# Fitting a Helical Minibinder to an NlpE-like Protein

The surface that the binder covered on its target, an NlpE-like protein from Cecembia, was made of loops and helical segments. A tyrosine and an arginine lay beside a stretch rich in serine and cysteine, and a hydrophobic patch was bordered by charged side chains. The 78-residue minibinder met this surface with its second and third helices.

Target sequence: MRNTILFLLLSFTFSSCDRTSEKDSYYLYLEEILGKSPDESKQYVLVSDYSCSSCKEQVYREIEEKANNKVYIILQPRNKLVLRERFQDAIFENRLFIDTSRLNLEMNLVMDKAMELDFQEGKWILLEMEGEL

Starting binder: NPFMDFLRAEKRERNGGELTMEDNQILAGISGEMRHLEKLRRRLAEAPESDEEERRLLRETIEMHKRNKMSMIEELLQ

In silico complex, binder last:
Amino acid sequence: MRNTILFLLLSFTFSSCDRTSEKDSYYLYLEEILGKSPDESKQYVLVSDYSCSSCKEQVYREIEEKANNKVYIILQPRNKLVLRERFQDAIFENRLFIDTSRLNLEMNLVMDKAMELDFQEGKWILLEMEGEL
Amino acid sequence: NPFMDFLRAEKRERNGGELTMEDNQILAGISGEMRHLEKLRRRLAEAPESDEEERRLLRETIEMHKRNKMSMIEELLQ
């Protein structure tokens, strides 16, 4: 008898072997902005510089207070120089990144309030930040 | 909202076509400012006349939102 049946059984086991997690679109976005893999223990807050004044200023004050486990990403900066001057400490400490890539537009993320990326159950999920403004 | 409809129509005409995703982000910001202005003006109308500090802060906040809204409209229609 030929060993054909044994080879078929082995091929089934190989097809299910490697389960290294695929990088999701939020992971790839964070990797591009950060220049390295995102830290799964942190929360990444996204806020558009085109958000309403009270909406973005609440987040901007959080960046300045620096008493949390969050990293901030300001999308679509309207004036990079002003943002860099205001947030120079946060940028130096890698607590704030300014995203000029426009990748959020390719992902169809149009935001009028801040959003948060949390790592849960092996992937990054996007949540709307709760807040009264 | 008739005003937002007007802005979308004006931008489409200037583009000679559909709104871009960047246009939509700016429009979302303008819409957000308009919603907050409505809330703030209501709060100001309801604030007791004797609460001078709250009324002053509300007026200043309203002016900030108005300026940002106008700035975004100018950017949209450039």

All structures and binding effects here were computed, not measured. Each variant was made from the reference, the best design up to that point, and compared with it. Residues belong to the binder unless marked as the target's.

## The hydrophobic patch and the target's arginines

The first variant carried A28→L/Q78→P. A28, on helix 2, only grazed target V110 and D112, while Q78, in a loop, made no lasting contact. The prediction was that the pair greatly strengthened binding, and this variant became the reference. L28 packed against target V110 and M111, and P78 stayed unengaged. Leucine probably filled space that alanine could not reach, although neither mutation was tested alone.

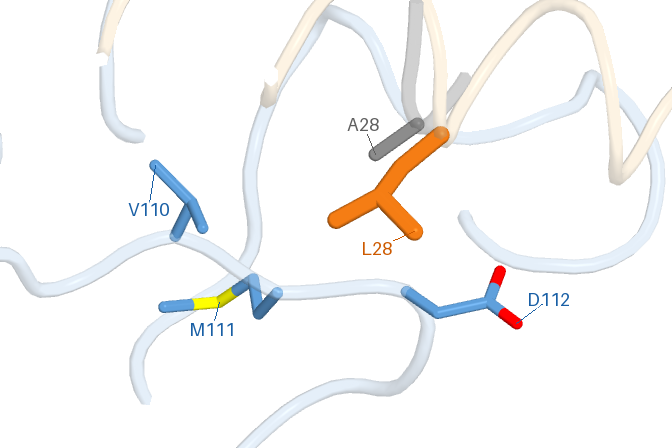
A28→L beside target V110, M111 and D112, with the old side chain gray, the new one orange and target residues blue. Throughout, dashed lines are the polar contacts of just the one model drawn; the text counts only contacts that most of the models share.

E22→P/S71→K altered both helices. E22 had formed a salt bridge with target R102 and rested on target L105, while S71, on helix 3, hydrogen-bonded to target R78. With these mutations introduced, binding was predicted to weaken sharply. No reliable bound arrangement emerged. Proline may have distorted helix 2, and lysine may have repelled target R78.

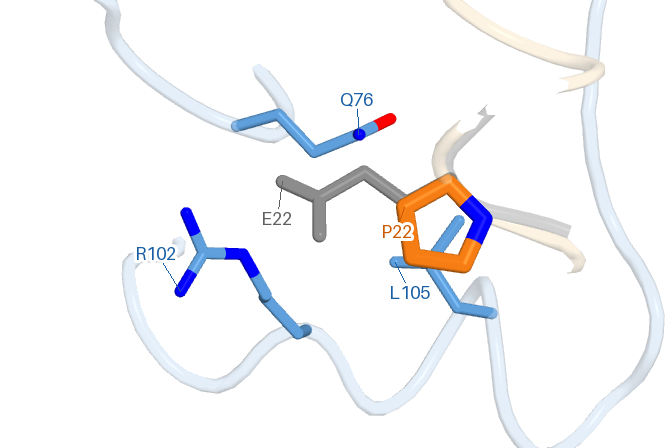
E22→P overlaid on the reference pose near target Q76, R102 and L105.

E22→Q/E75→L replaced the same glutamate along with E75, which packed and hydrogen-bonded with target Y50 and paired with target R78 from helix 3. This variant was expected to bind far less avidly than the reference. Its position on the target was uncertain, plausibly because neither arginine kept its acidic partner.

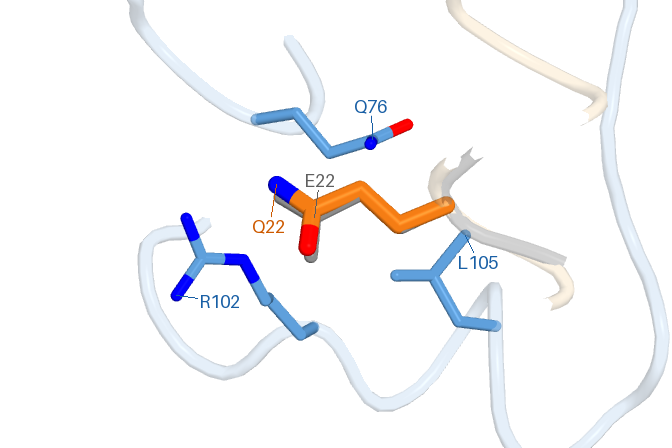
E22→Q overlaid on the reference pose near target Q76, R102 and L105.

## The serine and cysteine stretch and its flanks

In G29→F/M64→T, the helix 2 glycine had brushed target Y50 and C52, and the helix 3 methionine had lain against target S53. Compared with the reference, the variant showed a large loss of computed affinity. No dependable complex was found; perhaps the ring crowded a close approach between the chains.

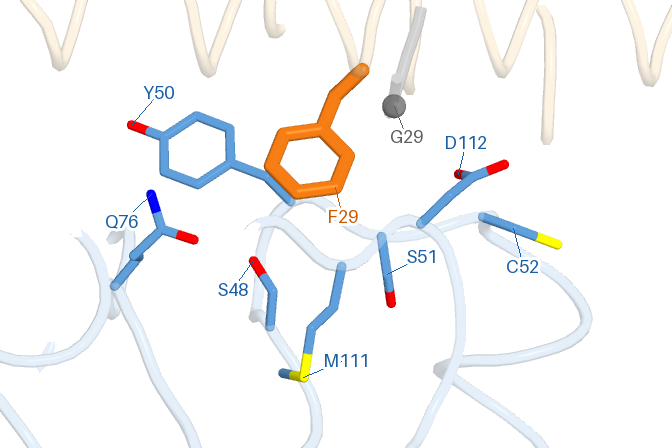
G29→F among target Y50, S51 and C52.

N24→K/M64→R replaced that methionine again, together with a helix 2 residue lacking steady target contact. The pair was expected to strengthen binding and was carried forward. K24 remained unengaged and R64 merely skimmed target S53, so the contacts did not explain the gain.

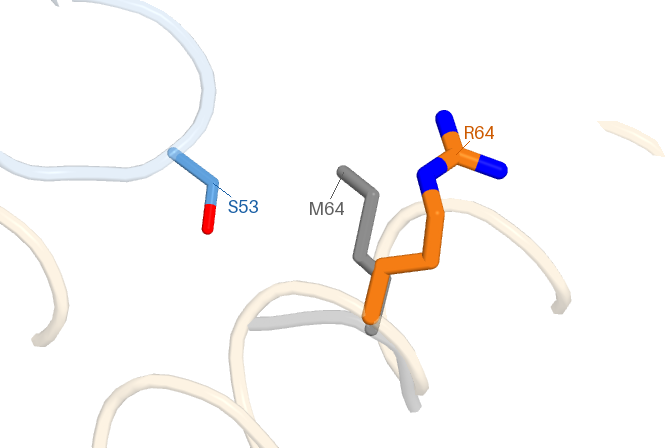
M64→R beside target S53.

E22→K/H36→V changed the partner of target R102 and a helix 2 histidine resting on target C52 and L133. With both in place, modelled binding weakened greatly. The binder could not be placed with confidence. Lysine facing arginine was a likely liability, and valine is both shorter than histidine and a poor helix former.

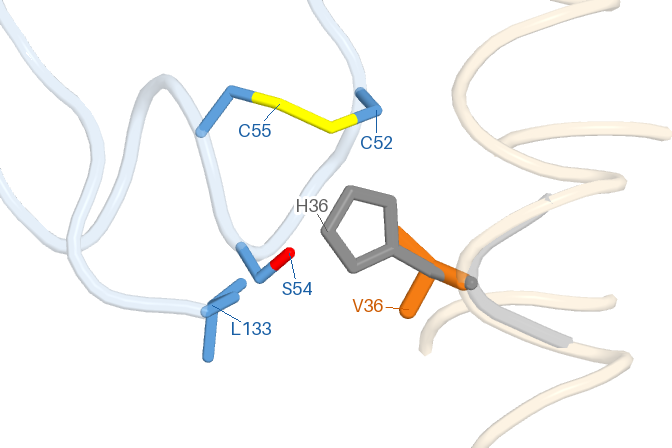
H36→V overlaid on the reference pose near target C52, S54 and L133.

E22→H/E75→R exchanged the glutamates paired with target R102 and R78. The variant was predicted to bind much less avidly. It had no well-defined pose, possibly because one salt bridge was lost and the other became a meeting of like charges.

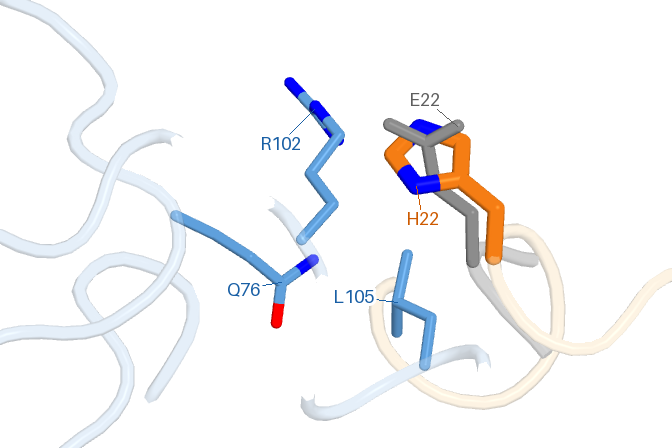
E22→H overlaid on the reference pose near target Q76, R102 and L105.

L28→I/E33→K altered the leucine on target V110 and M111 and a helix 2 glutamate that touched target C52 and hydrogen-bonded to the backbone and side chain of target S53. Relative to the reference, computed affinity fell steeply. No trustworthy contacts could be assigned. Lysine cannot accept hydrogen bonds as glutamate does, and isoleucine's branching may also have fitted poorly.

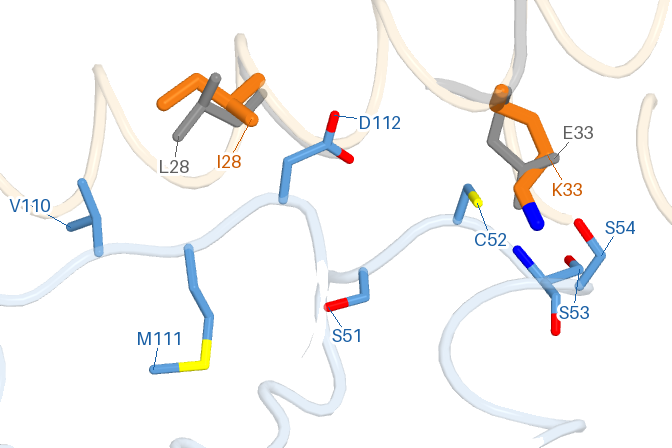
L28→I/E33→K overlaid on the reference pose near target C52, S53, V110 and M111.

In I26→Y/H36→M, both on helix 2, the isoleucine had leaned on target Y50 and the histidine on target C52 and L133. The pair was expected to weaken binding. Y26 still met target Y50, whereas M36 only grazed target S54, which made the lost histidine contacts the likelier cause.

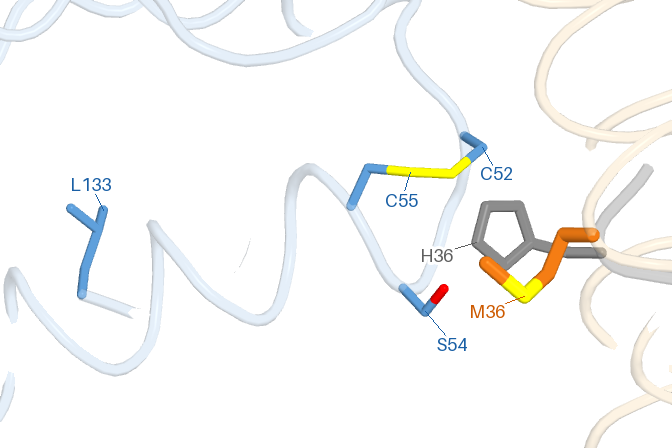
H36→M beside target C52, S54 and L133.

G29→Y/H65→N replaced the glycine near target Y50 and C52 and a helix 3 histidine lying against target S53 and S54. Once these were introduced, predicted binding weakened greatly. Y29 packed along target Y50, S51 and C52 and hydrogen-bonded to target S53. However, N65 scarcely reached the serines, and N68 and S71 lost their hydrogen bonds to target R78. The ring's new contacts may have come at the expense of the existing network.

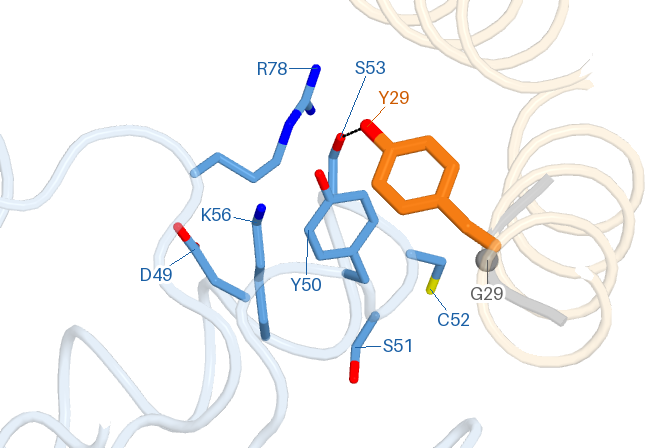
G29→Y among target Y50, S51, C52, S53 and R78.

## Salt bridges and backbone hydrogen bonds

E22→W/E75→Q again changed the partners of target R102 and R78. The variant was predicted to bind less avidly than the reference. W22 spread over target Y50, Q76, R102 and L105, while Q75 kept only its packing against target Y50. The broader contact apparently did not repay the missing salt bridges.

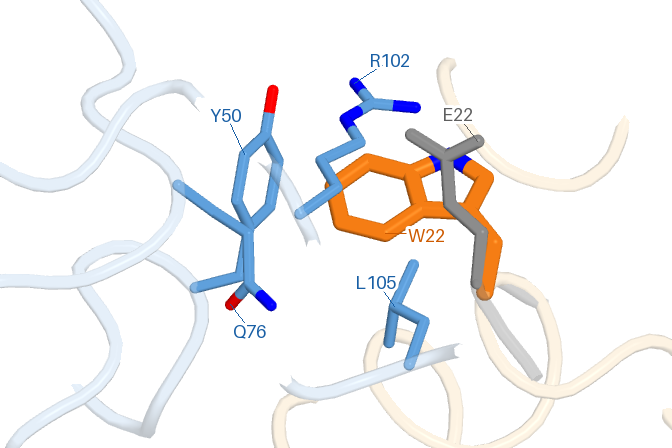
E22→W among target Y50, Q76, R102 and L105.

E33→D/T61→S shortened the acid that met target C52 and S53 and changed a helix 3 residue with no lasting contact. Compared with the reference, this binder showed a large gain in predicted affinity and took its place. D33 still touched target C52 and bonded to the backbone of target S53, though no longer to its side chain. S61 stayed unengaged. H65 and N68 gained hydrogen bonds to the backbone of target S54 and S51, respectively. The shorter acid may have let helix 3 seat better, but a contribution from S61 could not be excluded.

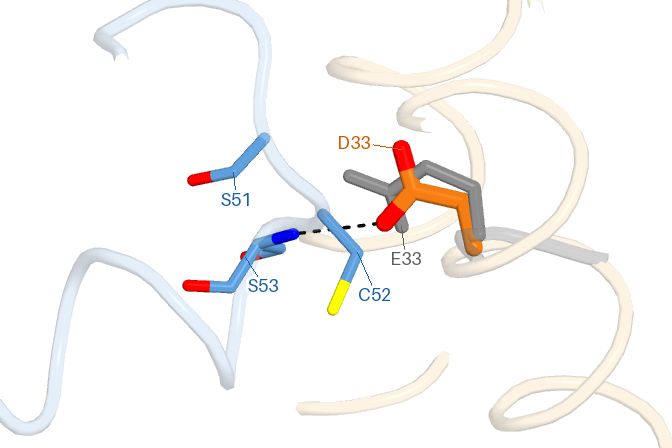
E33→D beside target S51, C52 and S53.

In M21→F/H65→N, the helix 2 methionine had covered target L105, N108 and V110, and the histidine had touched target S53 and hydrogen-bonded to target S54. The prediction was that the pair weakened binding. F21 contacted target N104, L105, L109 and V110, but N65 only brushed target S53. Losing the histidine's hydrogen bonds probably mattered, as may a new approach of R64 to the like-charged target R61.

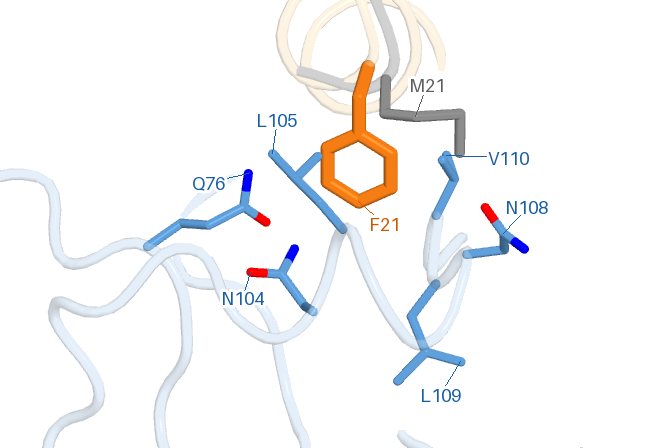
M21→F among target N104, L105, L109 and V110.

D33→P/R35→Q replaced the aspartate bonded to target S53 and a helix 2 arginine paired with target D112. With these mutations, binding was expected to weaken severely. The complex was left unresolved. Proline probably strained the helix as well as removing the acid, and glutamine could not supply a salt bridge.

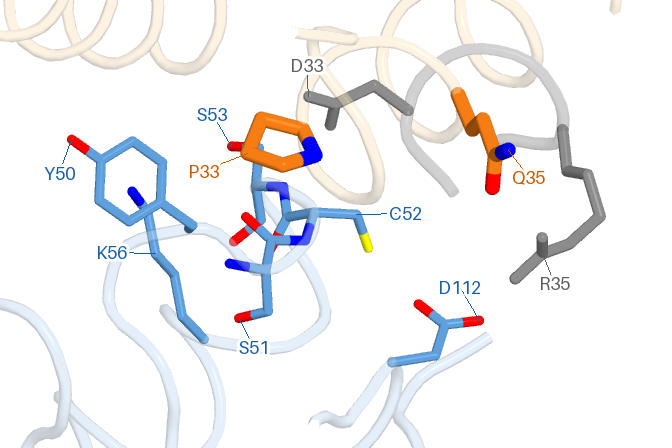
D33→P/R35→Q overlaid on the reference pose near target C52, S53 and D112.

## The target's tyrosine and the hydrophobic patch

M21→K/M72→Q changed the methionine on target L105, N108 and V110 and another, on helix 3, that lay against target Y50. The variant was predicted to bind far less avidly. No convincing pose was obtained, suggesting that one or both sites needed a nonpolar side chain.

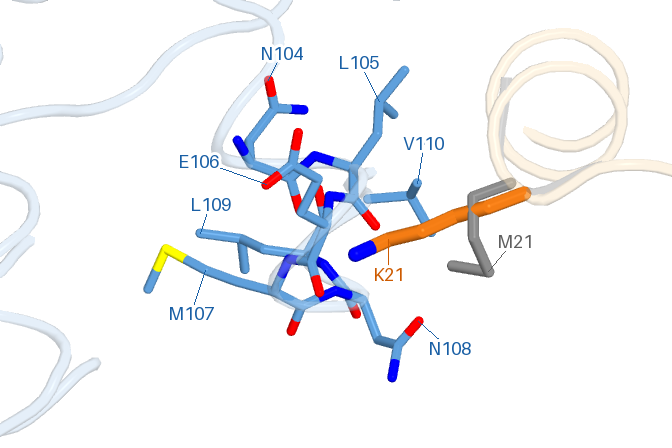
M21→K overlaid on the reference pose near target L105, N108 and V110.

H65→Q/E75→Q altered the histidine on target S53 and S54 and the glutamate spanning target Y50 and R78. Against the reference, it showed a large loss of modelled affinity. Q75 kept its packing and hydrogen bond with target Y50 but lacked the salt bridge, and Q65 hardly touched the serines. N68 also lost hydrogen bonds to target S51, K56 and R78, suggesting that the polar contacts of helix 3 depended on one another.

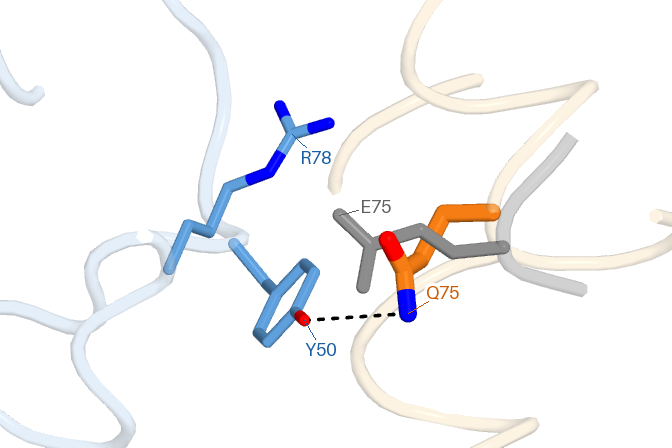
E75→Q beside target Y50 and R78.

Q25→E/H65→F changed the same histidine and a helix 2 glutamine that touched target S48 and V110 and hydrogen-bonded to the backbone of target M111. The pair was expected to weaken binding greatly. The binder's placement was uncertain. Neither new side chain normally donates a hydrogen bond, and burying a charge by the hydrophobic patch may have been costly.

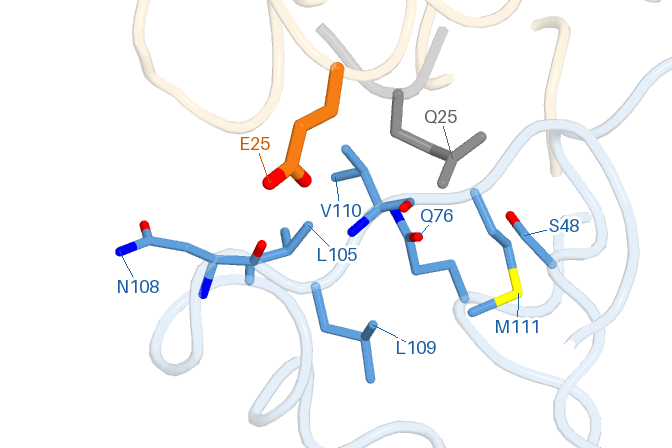
Q25→E overlaid on the reference pose near target S48, V110 and M111.

## The whole interface

The best design carried N24→K/A28→L/E33→D/T61→S/M64→R/Q78→P. It had a confidently modelled interface and was predicted to bind far better than the starting binder.

Final binder: NPFMDFLRAEKRERNGGELTMEDKQILLGISGDMRHLEKLRRRLAEAPESDEEERRLLRESIERHKRNKMSMIEELLP

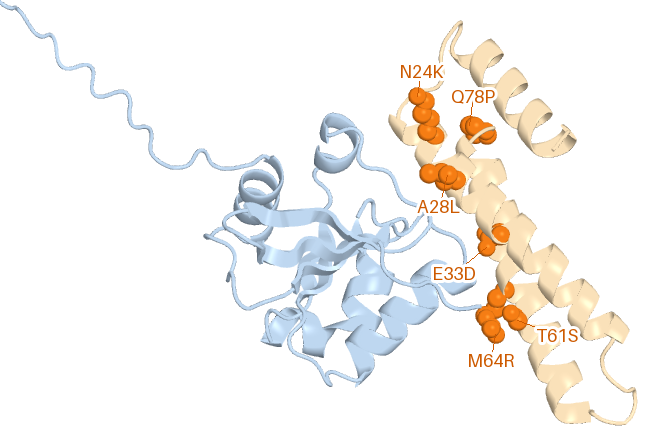
The final complex, with the target pale blue, the binder pale orange and side chains that differ from the start as orange spheres.

The predictions favored nonpolar side chains at M21 and L28 over the target's hydrophobic patch, and at I26 and M72 against target Y50. They favored complementary charges, with E22, E75 and R35 facing target R102, R78 and D112, respectively. Hydrogen bonds completed the interface: Q25 reached the backbone of target M111, the short acid D33 joined H36, H65 and N68 along the target's serines, and N68 and S71 held target R78.

The predictions disfavored variants that removed or reversed the paired charges, put proline in helix 2, placed an aromatic ring at G29, made both M21 and M72 polar, or replaced H36 or H65. Because mutations always came in pairs, each preference at a single position remained an inference.